# An antibody interface on a HIT family protein

The target is a histidine triad (HIT) family protein, or one domain of it, from Erysipelotrichaceae. The site combines a largely hydrophobic patch near the N-terminus, a strand leading into a partly polar loop, and a stretch near the histidine triad.

Target sequence: MDCIFCEIANGNIPGKTIYENDEVRVILDINPVSYGHALVLPKTHCDSLLECSEKTRNAVFEAAQKVGRHMEDVLGCDGINVLTNIREGAGQTVNHFHVHLIPRYTKKQKPDQLILEFGENDPMDLDQIASELIIKD

Starting antibody Fv: VH: EVQLQQSGPELEKPGASVKISCMASGYTFELFFINWVKQSNGKSLEWIGNILFEVGFTRYNQKFKDKATLTVDKSSSTAYMQLKSLTSEDSAVYYCARSEYDEYYPGELDYWGQGTSVTVSS VL: DIVMTQSPATLSVTPGDRVSLSCRASQSIGNVLHWYQQKSHESPRLLIKYASKSVIPSRFSGSGSGSDFTLSINSVEPEDVGVYYCQNSYSSPSTFGSGTKLEIK

Here is the predicted structure of the unmutated complex.
């Protein structure tokens, strides 16, 4: 398999591991956008959140919660962005499900270069959009 | 300082295989990729793929997946690219080039070998 | 695959001119674009990484993001003759533009 995140998650490529269990490995991003920026990597391959099994999804978010609490205690961050990109259009360039944990420092007490900007759109027909997207289970 | 020394020119017949070497020196203990680039007609550049030098992890441009095989010999600090089933379209200059390890991107090519000319006679 | 379109194909200039070379990606690549110079009979050489980060202090500067990028040469010298390539490294496969040949009149 030609998946670099599989190799990292399973320890075949070195990374700065901060947490590991049988299902996941959490490493520091080597090009962090903030102090402590981490990646939660499942050891079982799936392409994105949309393809992963319930077991993998739960293990990833359990690790994200555990590590996120630890970040607040240790780093003193003012918040954490939890982000996963799905498909190229949203910025996913490695086809292996992963979750970013990005600690935030609103007083700039530690490095934080994440910029979230939402542009403005013309008004949208929300009733039409809702009718298209409603899910019935 | 990182230096990449490639093997010399190759002249081959159609259908043959060729193996080009790229010896890396001057690096410290760090992860990096060796990338391979084809230059056709002295101008057109195409990325063939890369290999993570210490580990052997490979990426291929799908166009070249059945043409090129990338390997490393860690003991000689040498990366190799084998081109099989040669045709006249494989006549080109082939470069190896380094990129620093990145978990997301193939990377910028910061050091280049001198190039290896491959000529496939028709 | 992301297609990189460079223009013009050839640029003939007088020494001292300020020039700009264009590179356009077929989709947004953020700033993950690199510029190379290749002089006659030489290997390519990295000039600019991540659209605007100069590798060597020089007369070369880069700008742009998303899908439109520019390499600028502040004051062209005869030694700048060669072909300039842009490279997308946002995704695999990495792809190059067709190059802009810079000539001195």
């Amino acid at each position: 398999m030609d998946c670099i995140f599989c190799e990292i998650a399973n320890g075949n490529i070195p990374g700065k591991t901060i947490y590991e269990n049988d299902e996941v490995r959490v490493i520091l991003d080597i090009n962090p956008v903030s102090y402590g920026h981490a990646l939660v990597l499942p050891k079982t391959h799936c392409d994105s959140l949309l393809e992963c099994s319930e077991k993998t999804r739960n293990a990833v978010f359990e690790a994200a919660q555990k590590v996120g609490r630890h970040m607040e205690d240790v780093l003193g961050c003012d918040g954490i962005n939890v982000l996963t990109n799905i498909r190229e259009g949203a910025g996913q360039t490695v086809n292996h499900f992963h979750v970013h944990l990005i600690p935030r420092y609103t007083k700039k007490q530690k490095p934080d270069q994440l910029i979230l900007e939402f542009g403005e759109n013309d008004p949208m027909d929300l009733d039409q959009i809702a009718s298209e997207l409603i899910i019935k289970d | 300082e990182v230096q990449l020394q490639q093997s010399g020119p190759e002249l081959e017949k159609p259908g043959a295989s060729v193996k080009i070497s790229c010896m890396a020196s001057g690096y410290t203990f760090e992860l990096f990729f060796i990338n391979w680039v084809k230059q056709s007609n002295g101008k057109s550049l195409e990325w063939i793929g890369n290999i993570l030098f210490e580990v052997g992890f490979t990426r291929y441009n799908q166009k070249f997946k059945d043409k090129a095989t990338l390997t490393v010999d860690k003991s000689s600090s040498t990366a190799y690219m084998q081109l099989k089933s040669l045709t006249s379209e494989d006549s080109a200059v082939y470069y190896c080039a380094r990129s620093e390890y990145d978990e997301y991107y193939p990377g910028e090519l910061d050091y280049w070998g001198q190039g290896t000319s491959v000529t496939v006679s028709s | 695959d992301i297609v990189m379109t460079q223009s013009p194909a050839t640029l003939s200039v007088t020494p001292g001119d300020r020039v700009s070379l264009s590179c356009r990606a077929s989709q947004s690549i953020g700033n993950v674009l690199h510029w190379y110079q290749q002089k006659s009979h030489e290997s390519p050489r990295l000039l600019i990484k991540y659209a605007s980060k100069s590798v060597i202090p020089s007369r070369f500067s880069g700008s742009g993001s998303g899908s439109d990028f520019t390499l600028s040469i502040n004051s062209v010298e005869p030694e700048d003759v060669g072909v300039y390539y842009c490279q997308n490294s946002y995704s695999s496969p990495s792809t190059f533009g067709s190059g802009t040949k810079l000539e001195i009149k």

The prefixes H: and L: mark the binder's heavy and light chains; target residues have no prefix. Numbering is sequential along each chain. All structures and effects described here are computational predictions, not measurements. Each mutant is built on and compared with the current lead, initially the starting design.

## CDR-H2 and the tip of CDR-H3

H:Phe57Tyr + H:Tyr104Val seems to diminish predicted affinity greatly. In the lead, H:Phe57 rests against Asp2, Cys3, Ile4, Glu7 and Ile13, while H:Tyr104 touches Phe5, Leu39 and His100 and hydrogen-bonds to Asp29. The mutant has no reliable pose. Valine cannot make that bond, and the new hydroxyl at H:57 may be awkward to bury, so either could be responsible.

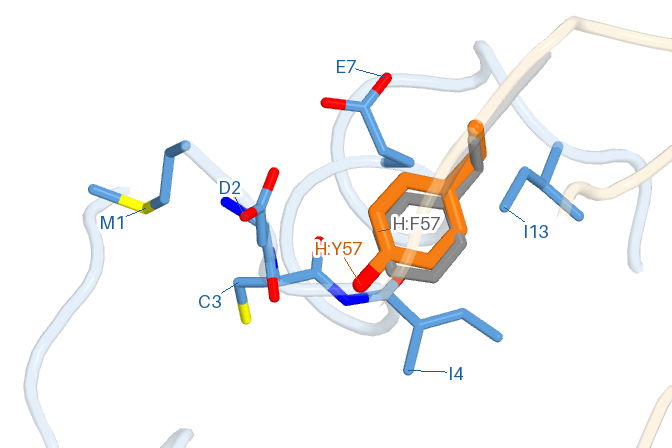
H:Phe57Tyr overlaid on the lead's pose near Cys3, Ile4 and Ile13, with the old side chain gray, the new one orange and target residues blue. In every panel, a dashed line is a polar contact in that particular model; the text goes by what most predictions agree on, which may be fewer bonds.

With H:Tyr104His + L:Ser89Ala, the binder is predicted to bind more tightly, and this becomes the current lead. Histidine gives up Phe5 and His100 but keeps Leu39 and the Asp29 hydrogen bond, and a backbone hydrogen bond to Thr93 appears. L:89 makes no stable contact before or after, yet neighboring L:Tyr90 gains contact with Glu88 and a bond to the Gly91 backbone. H:Glu103 stops packing against Asp29. The smaller ring may let the loops settle better, although neither substitution is tested alone.

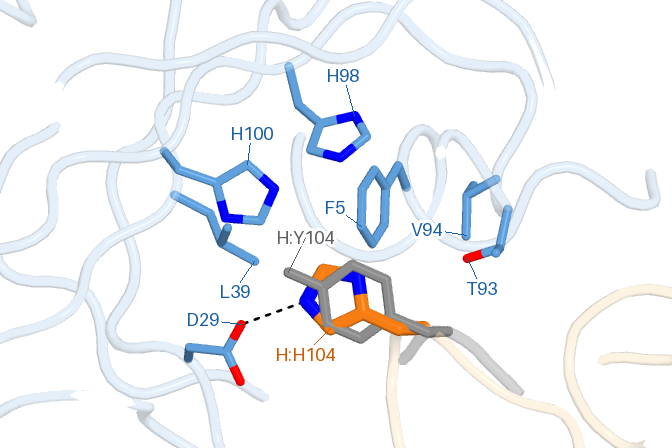
H:Tyr104His with Asp29, Leu39, Thr93 and His100.

## The contacts around Pro14 and Thr93

For binding, H:Leu31Ile + H:Tyr105Gly is predicted to be very harmful. The lead sets H:Leu31 against Pro14 and H:Tyr105 against Thr93; the mutant cannot be placed with confidence. Isoleucine preserves hydrophobic character, whereas glycine removes a whole ring and may loosen CDR-H3.

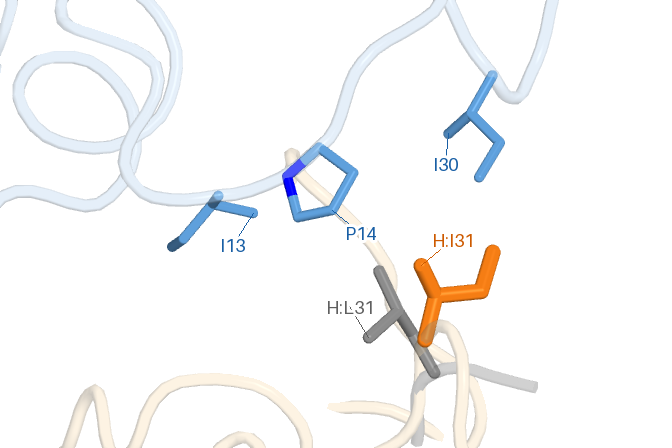
H:Leu31Ile beside Ile13, Pro14 and Ile30.

H:Tyr101Lys + H:Tyr105Leu seems to cut modelled affinity sharply, leaving no dependable pose. H:Tyr101 normally lies against Ile4, Ile13 and Ile30, an unlikely home for lysine's charge. Leucine also replaces the flat ring on Thr93 with a branched chain.

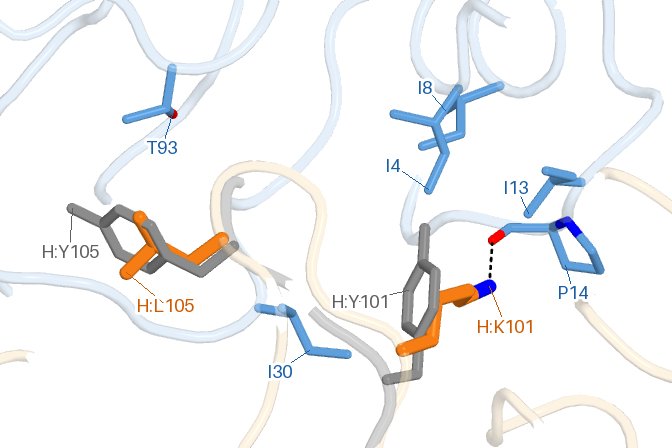
H:Tyr101Lys + H:Tyr105Leu with Ile4, Ile13, Ile30 and Thr93.

With H:Phe57Arg + H:Tyr105Asn, the binder is expected to bind far less tightly, and its placement is uncertain. Two aromatic contacts are replaced at once. Arginine might pair with Asp2 or Glu7 but probably suits Ile4 and Ile13 poorly, and asparagine offers Thr93 little surface.

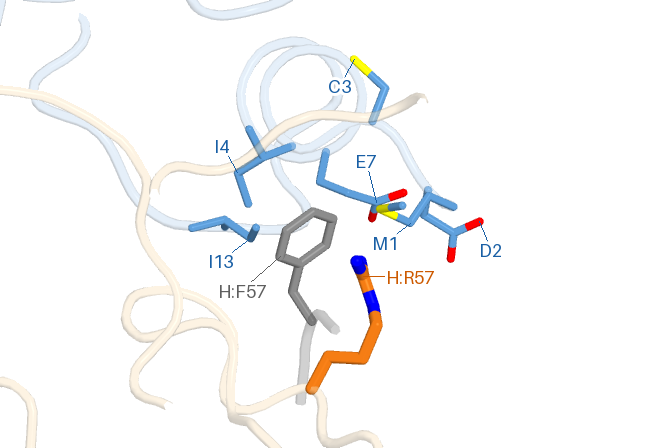
H:Phe57Arg with Asp2, Ile4, Glu7 and Ile13.

H:Leu31Ile + L:Tyr90Gln is harmful to predicted binding. Isoleucine retains the Pro14 contact, which suggests that glycine was the larger problem in the earlier H:Leu31Ile mutant. Glutamine still touches Thr93 but loses tyrosine's packing on Glu88 and its hydrogen bonds to the Glu88 and Gly91 backbones. L:Ser91 also loses its bond to Glu88. The damage therefore seems to lie on the light-chain side.

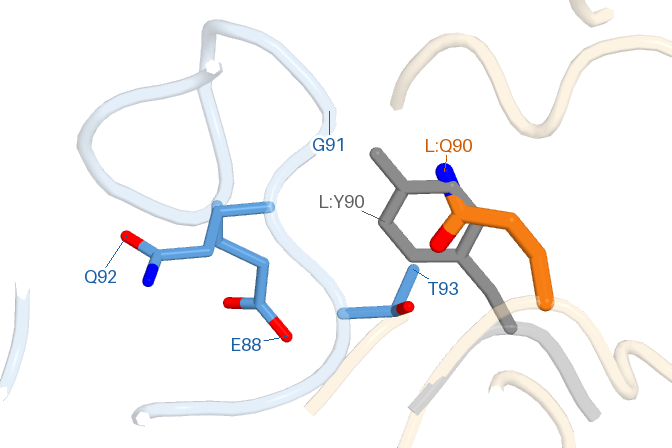
L:Tyr90Gln facing Glu88, Gly91 and Thr93.

## Along CDR-H3

H:Tyr101Trp + H:Asp102Ser seems to lower computed affinity greatly, and no convincing pose emerges. Tryptophan may be too bulky for the space among Ile4, Ile13 and Ile30, while serine may be too short to keep aspartate's hydrogen bond to Asn31.

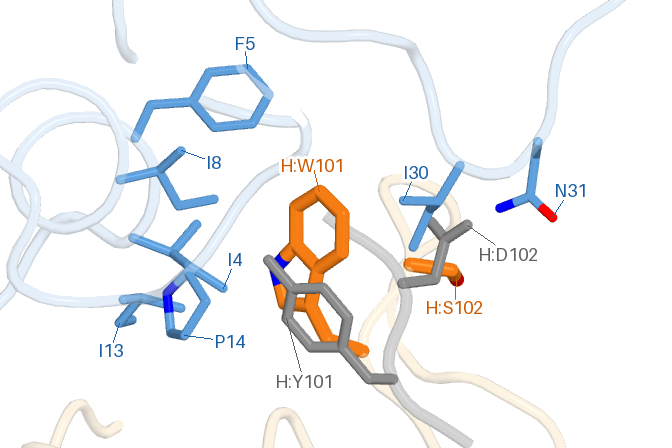
H:Tyr101Trp + H:Asp102Ser with Ile4, Ile13, Ile30 and Asn31.

With H:His104Tyr + H:Tyr105Phe, predicted binding is much weaker and the pose unreliable. The first substitution replaces the histidine at Asp29 and Leu39, but tyrosine worked there in the starting design. Suspicion thus falls on the second, which removes only a hydroxyl from the ring against Thr93.

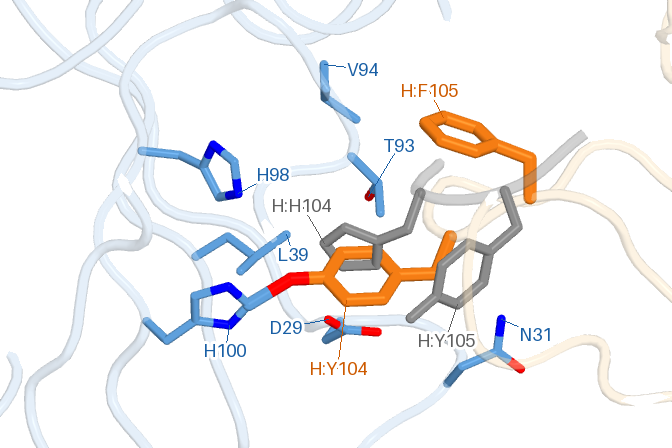
H:His104Tyr + H:Tyr105Phe with Asp29, Leu39, Thr93 and His100.

## The edge near the target's N-terminus

For binding, H:Thr58Ser + H:Tyr105Phe is computed to be very damaging, again without a trustworthy pose. H:Thr58 only grazes Met1 and Asp2, and serine is a mild replacement. A second loss with H:Tyr105Phe suggests that the hydroxyl matters, though the Thr93 contact does not explain why.

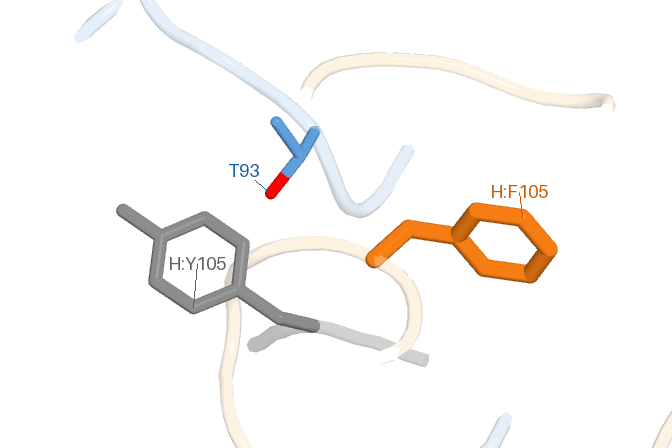
H:Tyr105Phe beside Thr93.

H:Thr58Phe + H:Arg59His seems to reduce predicted affinity steeply, and the model cannot settle on a pose. The original residues merely brush the target, H:Thr58 at Met1 and Asp2, H:Arg59 at Asp2 and Ile4. Such light contacts hardly explain the loss. The added bulk may disturb CDR-H2, or arginine's charge may help near this acidic end.

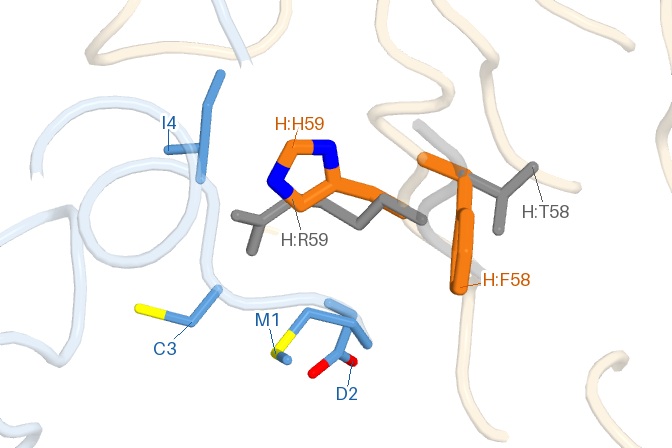
H:Thr58Phe + H:Arg59His overlaid on the lead's pose near Met1, Asp2 and Ile4.

## The surface around Phe5 and Ile30

With H:Tyr101Leu + H:Glu103Tyr, the binder appears in the model to bind more tightly, and the pair is carried forward. H:Glu103 hydrogen-bonds to the Ile30 backbone, but its charge sits among Phe5, Ile8 and Ile30 and close to the like-charged Asp29. Tyrosine gives up that bond, keeps those three packing partners and adds Ile27 and Asp29. Leucine at H:101 keeps only Ile30, and L:Tyr90 loses its bond to Gly91. Relieving repulsion and filling hydrophobic space plausibly outweigh these losses, though the two substitutions are not separated.

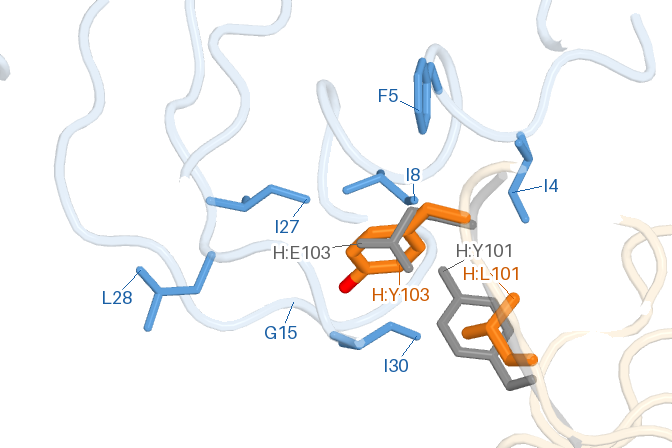
H:Tyr101Leu + H:Glu103Tyr with Phe5, Ile8, Ile27 and Ile30.

## Flanking positions and the Asp29–Asn31 loop

H:Glu30Thr + H:Pro106Leu is beneficial for predicted binding and gives the new current lead. Neither position contacts the target consistently before or after, so contacts cannot explain the gain. An indirect effect on charge or loop shape is possible.

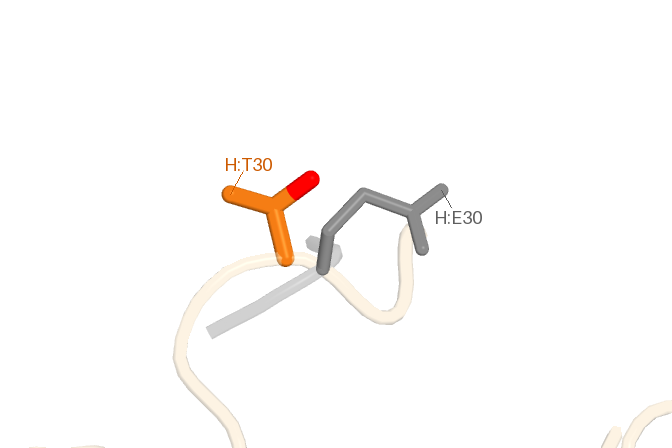
H:Glu30Thr, with no target residue close enough to be drawn.

H:Phe33Gln + H:Arg59Lys seems to diminish modelled affinity severely. Both original residues just reach Ile4, and neither replacement holds a contact. The changes spread: H:Leu52 leaves Ile13, H:Tyr105 leaves Thr93, and H:Leu101 trades Ile30 for Ile4, while H:Thr30 picks up Pro14. One or both original residues may help position the loops.

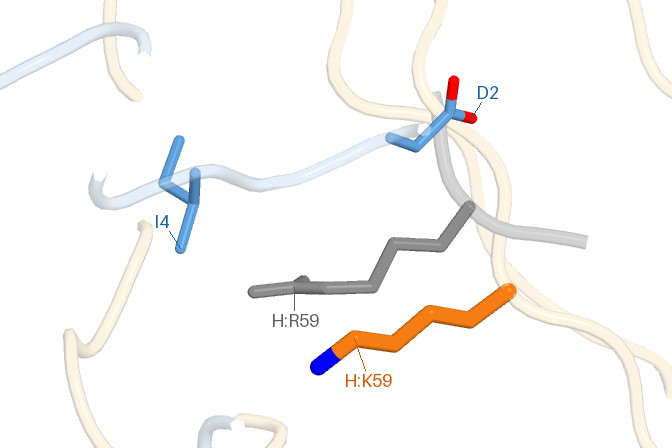
H:Arg59Lys near Asp2 and Ile4.

With H:Asp102Arg + H:His104Tyr, the binder is predicted to bind less tightly. Arginine loses the Asn31 hydrogen bond and only skims Ile30 and Asn31. Tyrosine keeps histidine's contacts, including the backbone bond to Thr93, and regains Phe5 and His100; H:Leu101 gains Ile4. However, H:Tyr105 loses Thr93, and L:Tyr90 loses its packing and bond at Glu88. Extra contacts at H:104 apparently do not repay these losses.

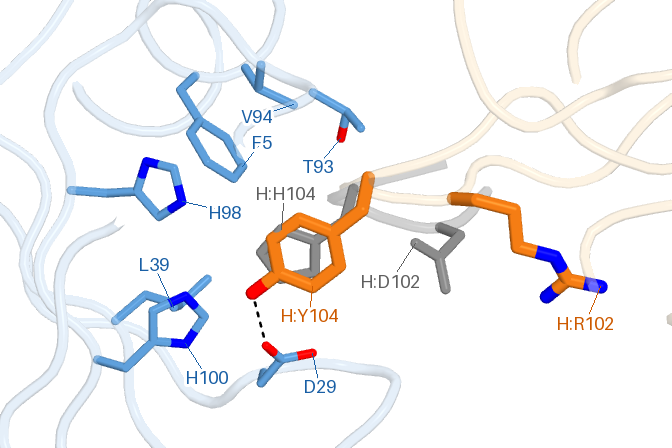
H:Asp102Arg + H:His104Tyr with Phe5, Asp29, Leu39, Thr93 and His100.

## What the target wants

The best design carries H:Glu30Thr + H:Tyr101Leu + H:Glu103Tyr + H:Tyr104His + H:Pro106Leu + L:Ser89Ala. It has a confidently modelled interface and is predicted to bind far better than the start.

Final sequence: VH: EVQLQQSGPELEKPGASVKISCMASGYTFTLFFINWVKQSNGKSLEWIGNILFEVGFTRYNQKFKDKATLTVDKSSSTAYMQLKSLTSEDSAVYYCARSELDYHYLGELDYWGQGTSVTVSS VL: DIVMTQSPATLSVTPGDRVSLSCRASQSIGNVLHWYQQKSHESPRLLIKYASKSVIPSRFSGSGSGSDFTLSINSVEPEDVGVYYCQNAYSSPSTFGSGTKLEIK

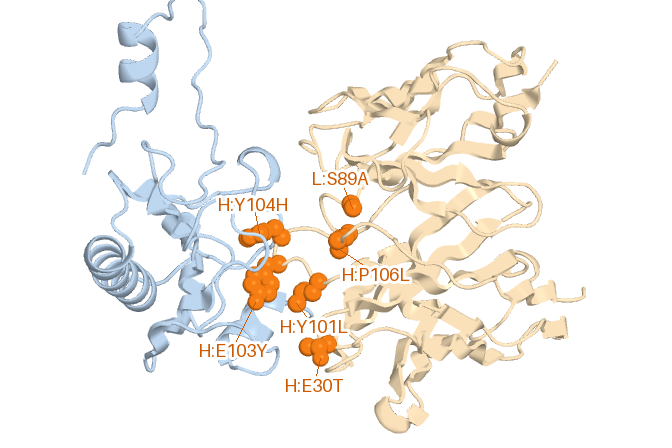
The final complex, with the target pale blue, the binder pale orange and side chains that differ from the start as orange spheres.

The predictions favor hydrophobic cover for the N-terminal patch: H:Phe57 across Ile4 and Ile13, supported at Ile13 by H:Leu52 and H:Val55. Around Phe5 and Ile30, they favor an uncharged aromatic at H:103 paired with a moderately sized hydrophobic residue at H:101.

The polar groups call for hydrogen-bond partners: H:Asp102 for Asn31, H:His104 for Asp29, and L:Gln27, L:Tyr90 and L:Ser91 for Glu88. Thr93 is best flanked by tyrosines at H:105 and L:90.

Because substitutions come in pairs, individual blame remains an inference. Still, the predictions argue against an acid at H:103, positive charge at H:57, H:101 or H:102, and tryptophan at H:101. They also discourage replacing H:Tyr105, even with phenylalanine, or treating lightly contacting residues such as H:Phe33 and H:Arg59 as free to change.